Researcher: The target is ribosome-binding factor A from the Parcubacteria group, and the binder is a nanobody.

Target sequence: MSHNAERLASFLGREVTEFLLRHAVMPEGAFFSVSRVLLDNALDKAQVFILIFPDKLAHESFTEIKHSEREVRKYIASRLKRHKIPHIKFVLDTTQTKQVRLEKLLENIENN

Starting nanobody: EVQLVESGGGVVQPGGSLRLSCAASGFTDDSYSMYWYRQAAGIERELIARISDRGGAFYVDSVKGRFTISRDNSENTMYLQMNSLRAEDTGLYYCAKMVEVLPGLYSMIWGQGTLVTVSS

Folding the sequences together gives this model.
């Protein structure tokens, strides 16, 4: 099954990730992931959830990422063939189970 | 472990040239962009150039036409050719690379920096 909203959310997730890989500045030791994209019913607003850890660096890192909201929308506009581009809002993802799982996987890599 | 090591910094007169290198080592995927930043005393680190894994380059206005970024993916090395150097180019030059540390999880790693001094 293919829905326009699901296609757009997937596209936005990929394009926001690509933008951040090129433009984000992260403190040493910080990690990030684009964890999900939620669109409103009208497809006018997109919440892009960013998981950042460790917690002590999350606020600083998110503040830097949030400064780029206008620029990320411009980037999306250049790549998306729609008459209306959703407004992008970054949201800090505070889901602890996702964070704990990723930290454990990273710990295993460091110990090998 | 993934490491970035910068080299090529030094003291040069205005109008001179330097070539910086950034060697990446460890388990590195060459699919992501690499960056040059610089930091002058009392100023936040600033991006000056970026190069994609496909060789596409971006420069900030203050270095366009004077600096050339390049990369050699077979050697995991990035270069910055700096020509027509000015006193305001003085600073600590860092390379940085975005890496995928787990599927869908990213981190920026940084070198320790190499000092460029342009005496005026």
């Amino acid at each position: 099954m293919s829905h326009n909203a699901e296609r757009l959310a997937s596209f936005l997730g990929r394009e926001v990730t690509e933008f951040l890989l090129r433009h984000a500045v992260m403190p040493e030791g910080a990690f990030f992931s684009v964890s999900r994209v939620l669109l409103d019913n009208a497809l006018d607003k997109a919440q892009v959830f960013i998981l950042i850890f460790p917690d002590k660096l999350a606020h600083e890192s998110f503040t830097e990422i949030k400064h780029s909201e206008r620029e990320v929308r411009k980037y999306i506009a250049s790549r998306l063939k729609r008459h209306k581009i959703p407004h992008i809002k970054f949201v800090l993802d505070t889901t602890q189970t996702k964070q704990v799982r990723l930290e454990k996987l990273l710990e295993n890599i460091e110990n090998n | 472990e993934v490491q970035l090591v910068e080299s090529g910094g030094g003291v040069v007169q205005p109008g001179g040239s330097l070539r910086l290198s950034c060697a990446a080592s460890g388990f590195t995927d060459d699919s992501y962009s690499m960056y040059w930043y610089r930091q002058a005393a009392g100023i936040e680190r600033e991006l000056i150039a970026r190069i994609s894994d496909r060789g596409g380059a971006f420069y900030v206005d203050s270095v366009k036409g004077r600096f050339t970024i390049s990369r050699d993916n077979s050697e995991n090395t990035m270069y910055l050719q700096m020509n027509s150097l000015r006193a305001e180019d003085t600073g600590l030059y860092y390379c940085a690379k975005m890496v995928e540390v787990l599927p869908g999880l990213y981190s920026m790693i940084w070198g320790q920096g190499t000092l460029v001094t342009v005496s005026s």

Where do they meet?

Modeller: The site spans two helical stretches of the target, around L21 and L106, a loop from A24 to A30, and strand residues including F31 and F32. Numbering is sequential along each chain and follows no antibody scheme. Every structure and outcome here is computed rather than measured.

Researcher: The first trial is S33->A, in the binder's CDR1. What happens?

Modeller: Predicted binding stays about the same. Serine only grazes target R22, while alanine rests against it, but that brings no clear benefit. The start remains the running best.

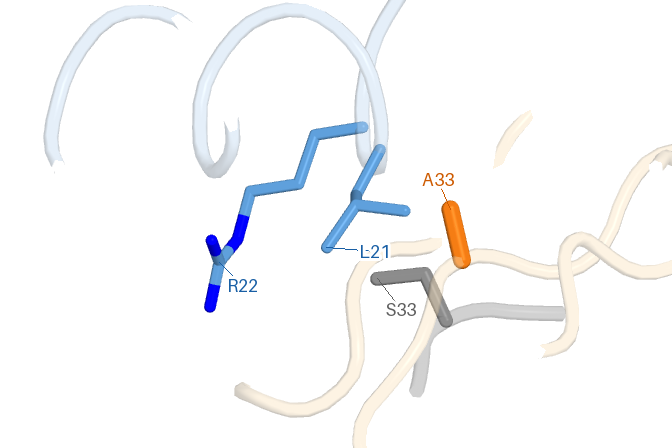
S33->A beside target L21 and R22, with the old side chain gray, the new one orange and target residues blue. Each close-up shows one of several predicted models, with close polar atoms joined by dashes; the text follows the consensus of the predictions, so the two can differ.

Researcher: What about R50->E, in CDR2?

Modeller: This is expected to be a weaker binder. Arginine hydrogen-bonds to the backbone of target R22, and the shorter, negative glutamate cannot donate such a bond. That may explain the loss, though the variant has no reliable modelled position.

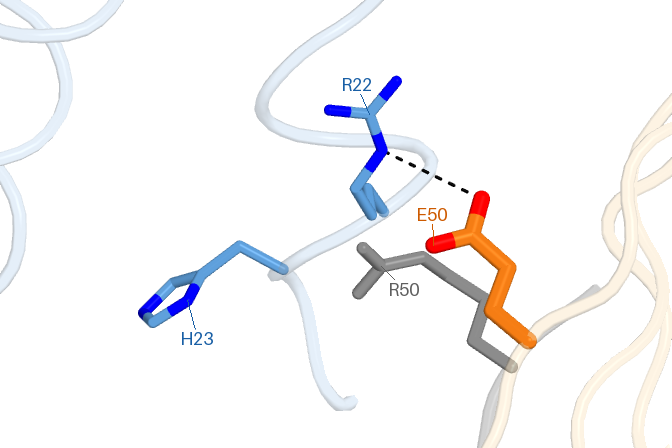
R50->E with target R22 and H23.

Researcher: And M108->N, in CDR3?

Modeller: It comes out behind in the prediction. Methionine lightly brushes target A24, M26 and A30. The complex with asparagine is too uncertain to show the cause.

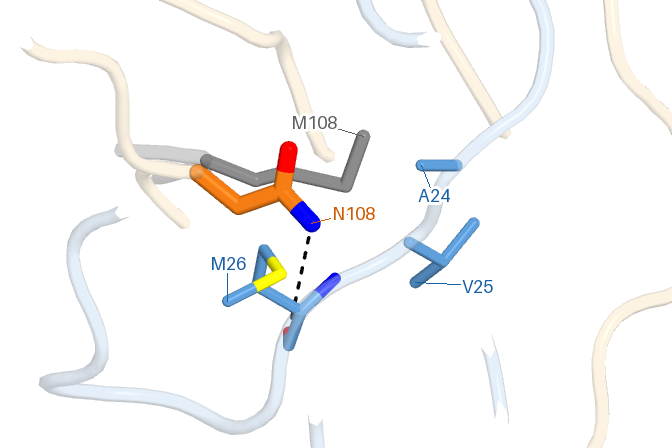
M108->N with target A24, V25 and M26.

Researcher: How does S107->L fare, next door?

Modeller: It is predicted to bind far more weakly. Serine hydrogen-bonds to the backbone of target A30 and lies against F31. Leucine lacks the hydroxyl and may crowd that spot, but there is no dependable structure to confirm this.

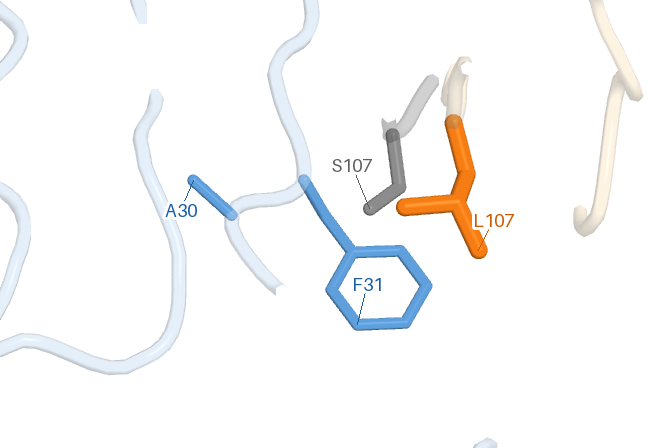
S107->L with target A30 and F31.

Researcher: What does L105->R do in the binder's CDR3?

Modeller: A much weaker binder is expected. Leucine nestles among target F31, F32, F53 and L106. Arginine's placement is uncertain, but its charge would probably be costly to bury in that hydrophobic patch.

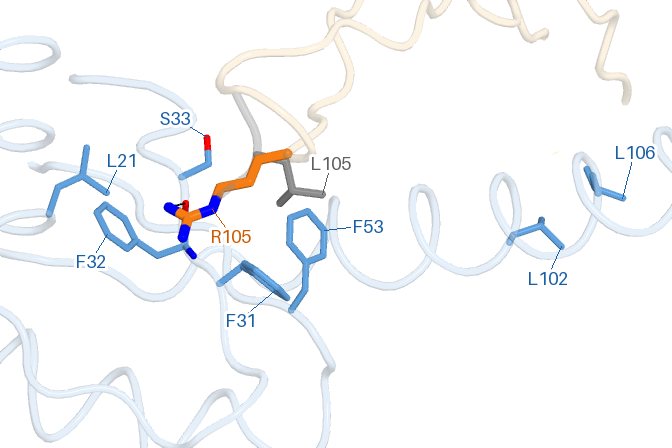
L105->R with target residues including F31, F32, F53 and L106.

Researcher: And the binder's L102->I, in the same loop?

Modeller: The prediction is essentially level. Leucine touches target L105, L106 and I109, and isoleucine keeps the first and last of these. The helix seems to accept either hydrophobic shape. No edit has been kept so far.

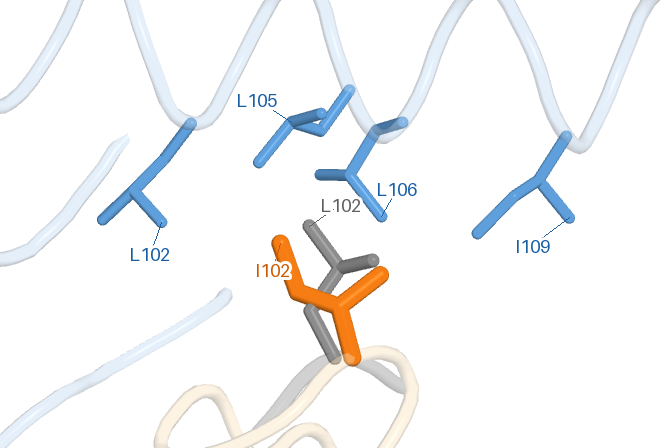
L102->I with target L102, L105, L106 and I109.

Researcher: What comes of S52->A, in CDR2?

Modeller: It is predicted to bind more tightly and becomes the running best. Serine has no consistent target contact, and alanine just reaches target R22. A methyl group may suit the hydrocarbon part of that arginine, although so light a touch explains little.

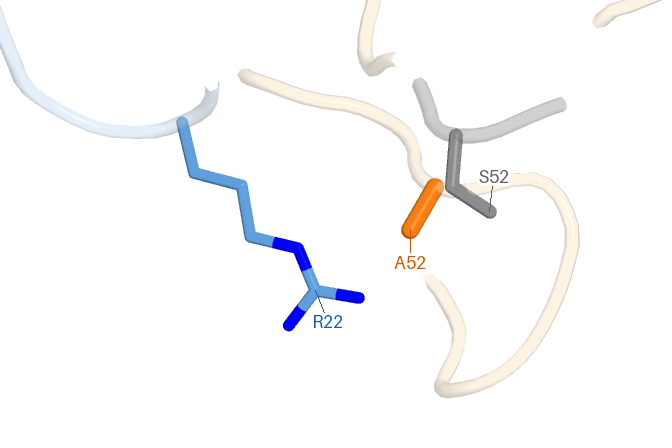
S52->A with target R22.

Researcher: With A52 in place, what about M108->Q?

Modeller: That comes out far ahead in the prediction and is carried forward. In the previous design methionine leans on target M26; glutamine keeps the contact and adds a hydrogen bond to its backbone. Its amide probably helps anchor CDR3 to the target loop. Elsewhere, binder S31 gains a hydrogen bond to target R22 and binder M98 meets target A24, while framework Y37 loses target V25.

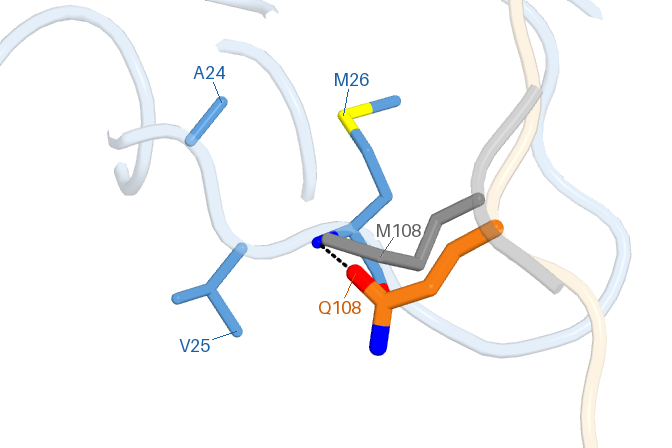
M108->Q with target A24, V25 and M26.

Researcher: How does S33->A fare on this background?

Modeller: Now it is expected to be a stronger binder, and the edit joins the running best. Both residues make a backbone-to-backbone hydrogen bond with target L21 and sit against R22. Alanine gives up serine's additional bonds to those two backbones, so the contacts alone do not explain the gain. Since the same edit is neutral on the starting design, its value appears to depend on the other substitutions.

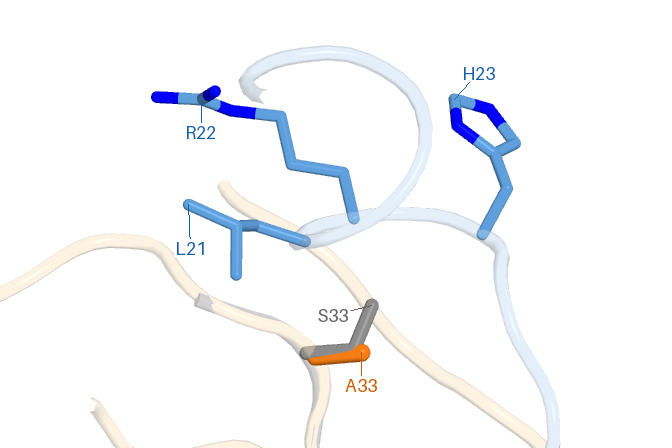
S33->A with target L21, R22 and H23.

Researcher: What about S107->N, in CDR3?

Modeller: The variant is predicted to bind more weakly. Asparagine still touches target F31 but loses serine's bond to the A30 backbone. Together with the leucine result, this suggests that a small hydroxyl fits here and polarity alone is insufficient.

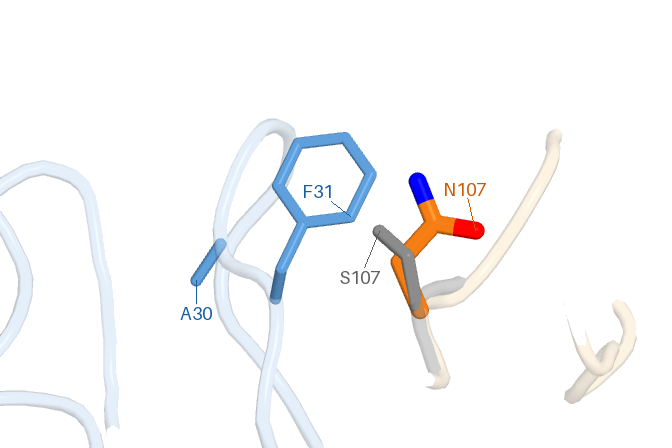
S107->N with target A30 and F31.

Researcher: And G104->T, also in CDR3?

Modeller: Predicted binding hardly changes, so glycine stays. The hydrogen bond to target S33 survives, as it uses the binder's backbone. Binder L102 loses target L106, binder L105 loses target F53, and binder R54 approaches the similarly charged target R22, all without an evident net cost.

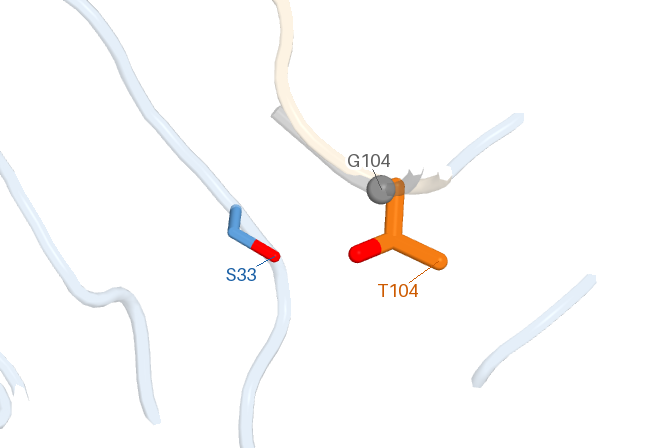
G104->T with target S33.

Researcher: What happens with Y106->R, further along the loop?

Modeller: It falls far behind in the prediction. Arginine retains tyrosine's contacts with target L21 and F32, including the backbone pairing with F32, but loses T17. The aromatic ring probably covers this surface better than a flexible, charged chain. Binder L102 and L105 also lose target L106 and F53 respectively, but those losses are tolerated with G104->T.

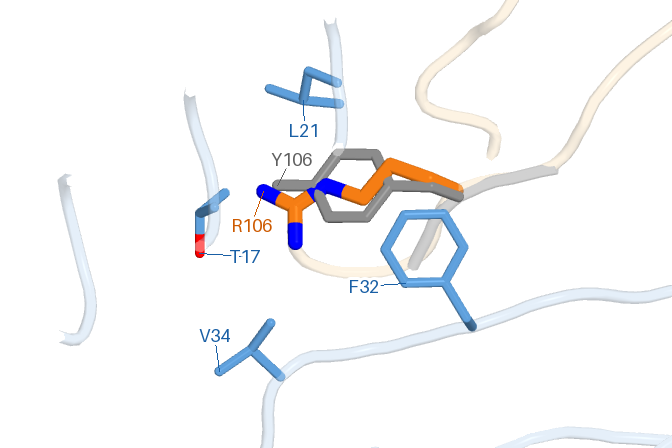
Y106->R with target T17, L21, F32 and V34.

Researcher: How about Q108->N?

Modeller: This is expected to be a much weaker binder. Asparagine keeps the hydrogen bond to target M26's backbone but, being one methylene shorter, no longer lies against that residue. Binder D53 also loses its salt bridge to target R22, and binder R54 nears the positive target R22 and R79. Reach seems to matter alongside the amide.

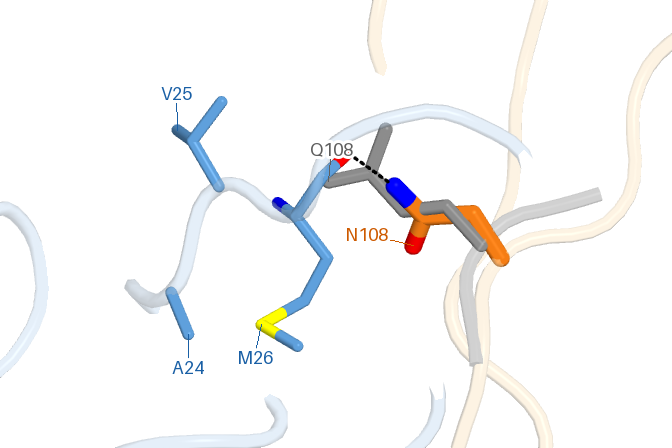
Q108->N with target A24, V25 and M26.

Researcher: And A33->D, in CDR1?

Modeller: It is predicted to bind far more weakly. Aspartate loses alanine's backbone bond with target L21 and only skims R22. Binder Y35 shifts from target A24 to L21 and R22, binder S31 loses its bond to target R22, and framework R45 loses its salt bridge to target E28. A carboxylate probably fits poorly so near the target's backbone carbonyls.

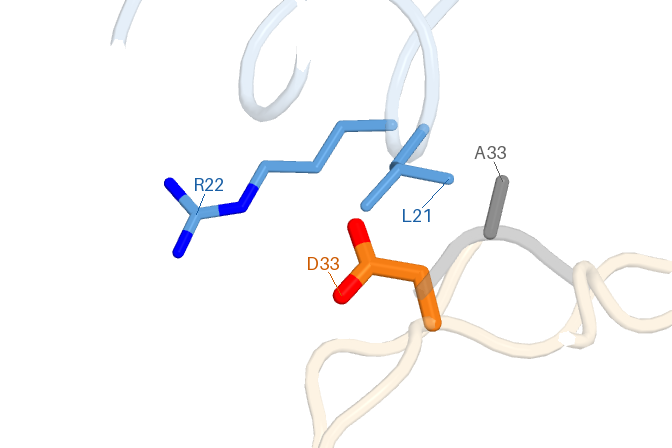
A33->D with target L21 and R22.

Researcher: What does S31->E do, in the same loop?

Modeller: The two designs are about even in the prediction, and serine stays. Its hydrogen bond to target R22 gives way to a glancing contact, with no salt bridge despite the opposite charges. Binder R54 again nears target R22 and R79, so that approach alone is unlikely to explain the Q108->N result.

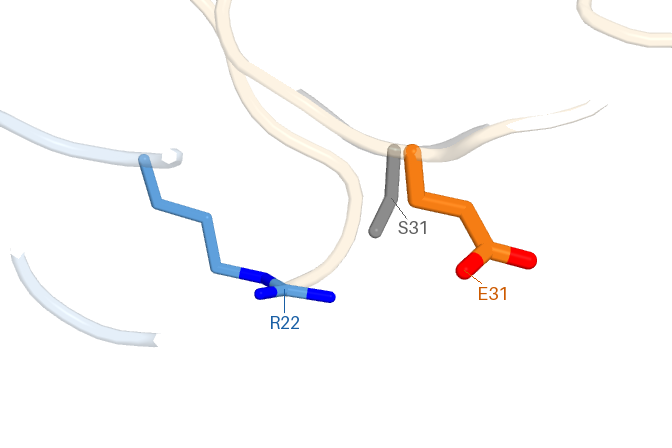
S31->E with target R22.

Researcher: What about Q108->F, in CDR3?

Modeller: It comes out far behind in the prediction. Phenylalanine cannot reproduce glutamine's side-chain bond to the target M26 backbone, and its ring may be too bulky. Both points are chemical reasoning, since this variant cannot be placed reliably.

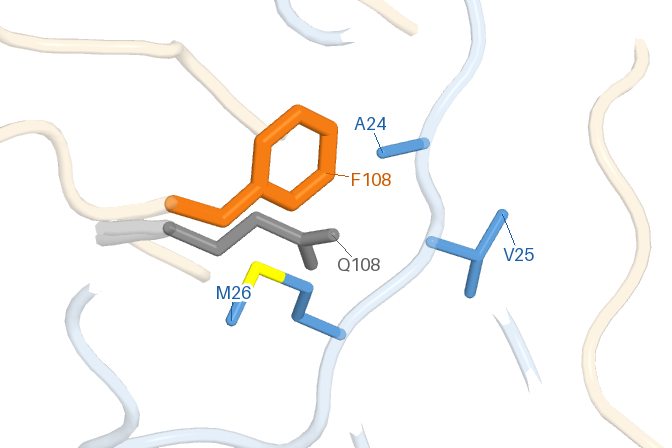
Q108->F with target A24, V25 and M26.

Researcher: And M98->L, near the base of CDR3?

Modeller: A far weaker binder is expected. Methionine reaches target L21, A24 and F32, whereas leucine touches only L21. The salt bridge from binder D53 to target R22 disappears too, as does the bond from binder Q108 to target M26. An unbranched, flexible chain seems better able to fill this space.

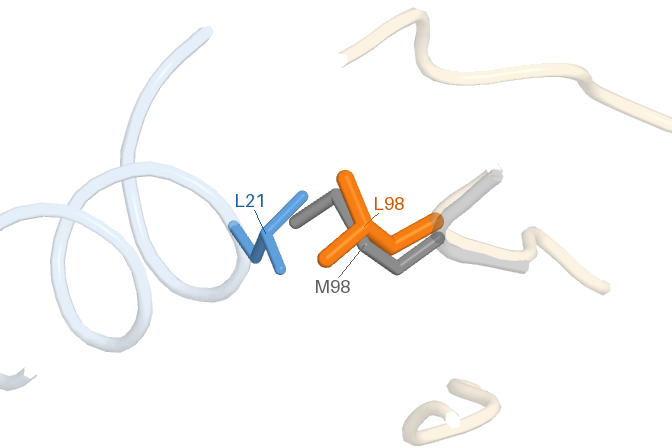
M98->L with target L21, the old binder laid onto the new pose.

Researcher: Which design is best overall?

Modeller: The one carrying S33->A, S52->A and M108->Q. It is predicted to bind far more tightly than the start, and its interface is modelled with confidence.

Final sequence: EVQLVESGGGVVQPGGSLRLSCAASGFTDDSYAMYWYRQAAGIERELIARIADRGGAFYVDSVKGRFTISRDNSENTMYLQMNSLRAEDTGLYYCAKMVEVLPGLYSQIWGQGTLVTVSS

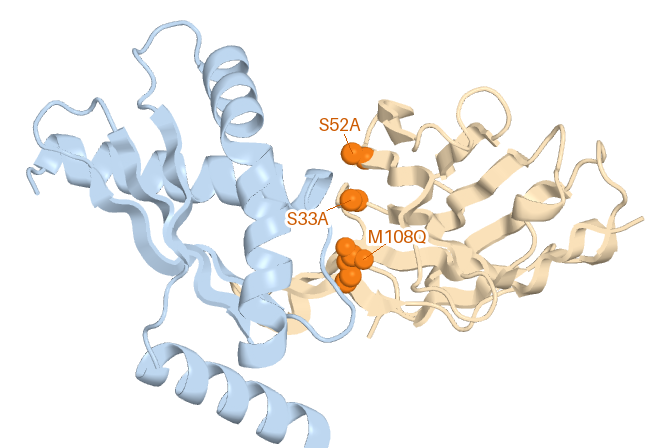
The whole final complex, with the target pale blue, the binder pale orange and side chains that differ from the start as orange spheres.

Researcher: So what does this target want from a binder?

Modeller: The predictions favor a hydrophobic CDR3 face: flexible M98 and aromatic Y106 against target L21 and F32, binder L105 among the target's phenylalanines, and leucine or isoleucine at binder position 102. Beside it they favor polar side chains of the appropriate length, with small S107 bonding to the backbone of target A30 and longer Q108 to that of M26.

Around target R22 and H23, they favor alanine at binder positions 33 and 52, with binder R50 bonding to the backbone and D53 supplying a salt bridge. Binder positions 31 and 104 tolerate the substitutions tried. On the binder, the predictions argue against arginine at 105 or 106, negative charge at 33 or 50, larger residues at 107, leucine at 98, and a shorter or aromatic side chain at 108.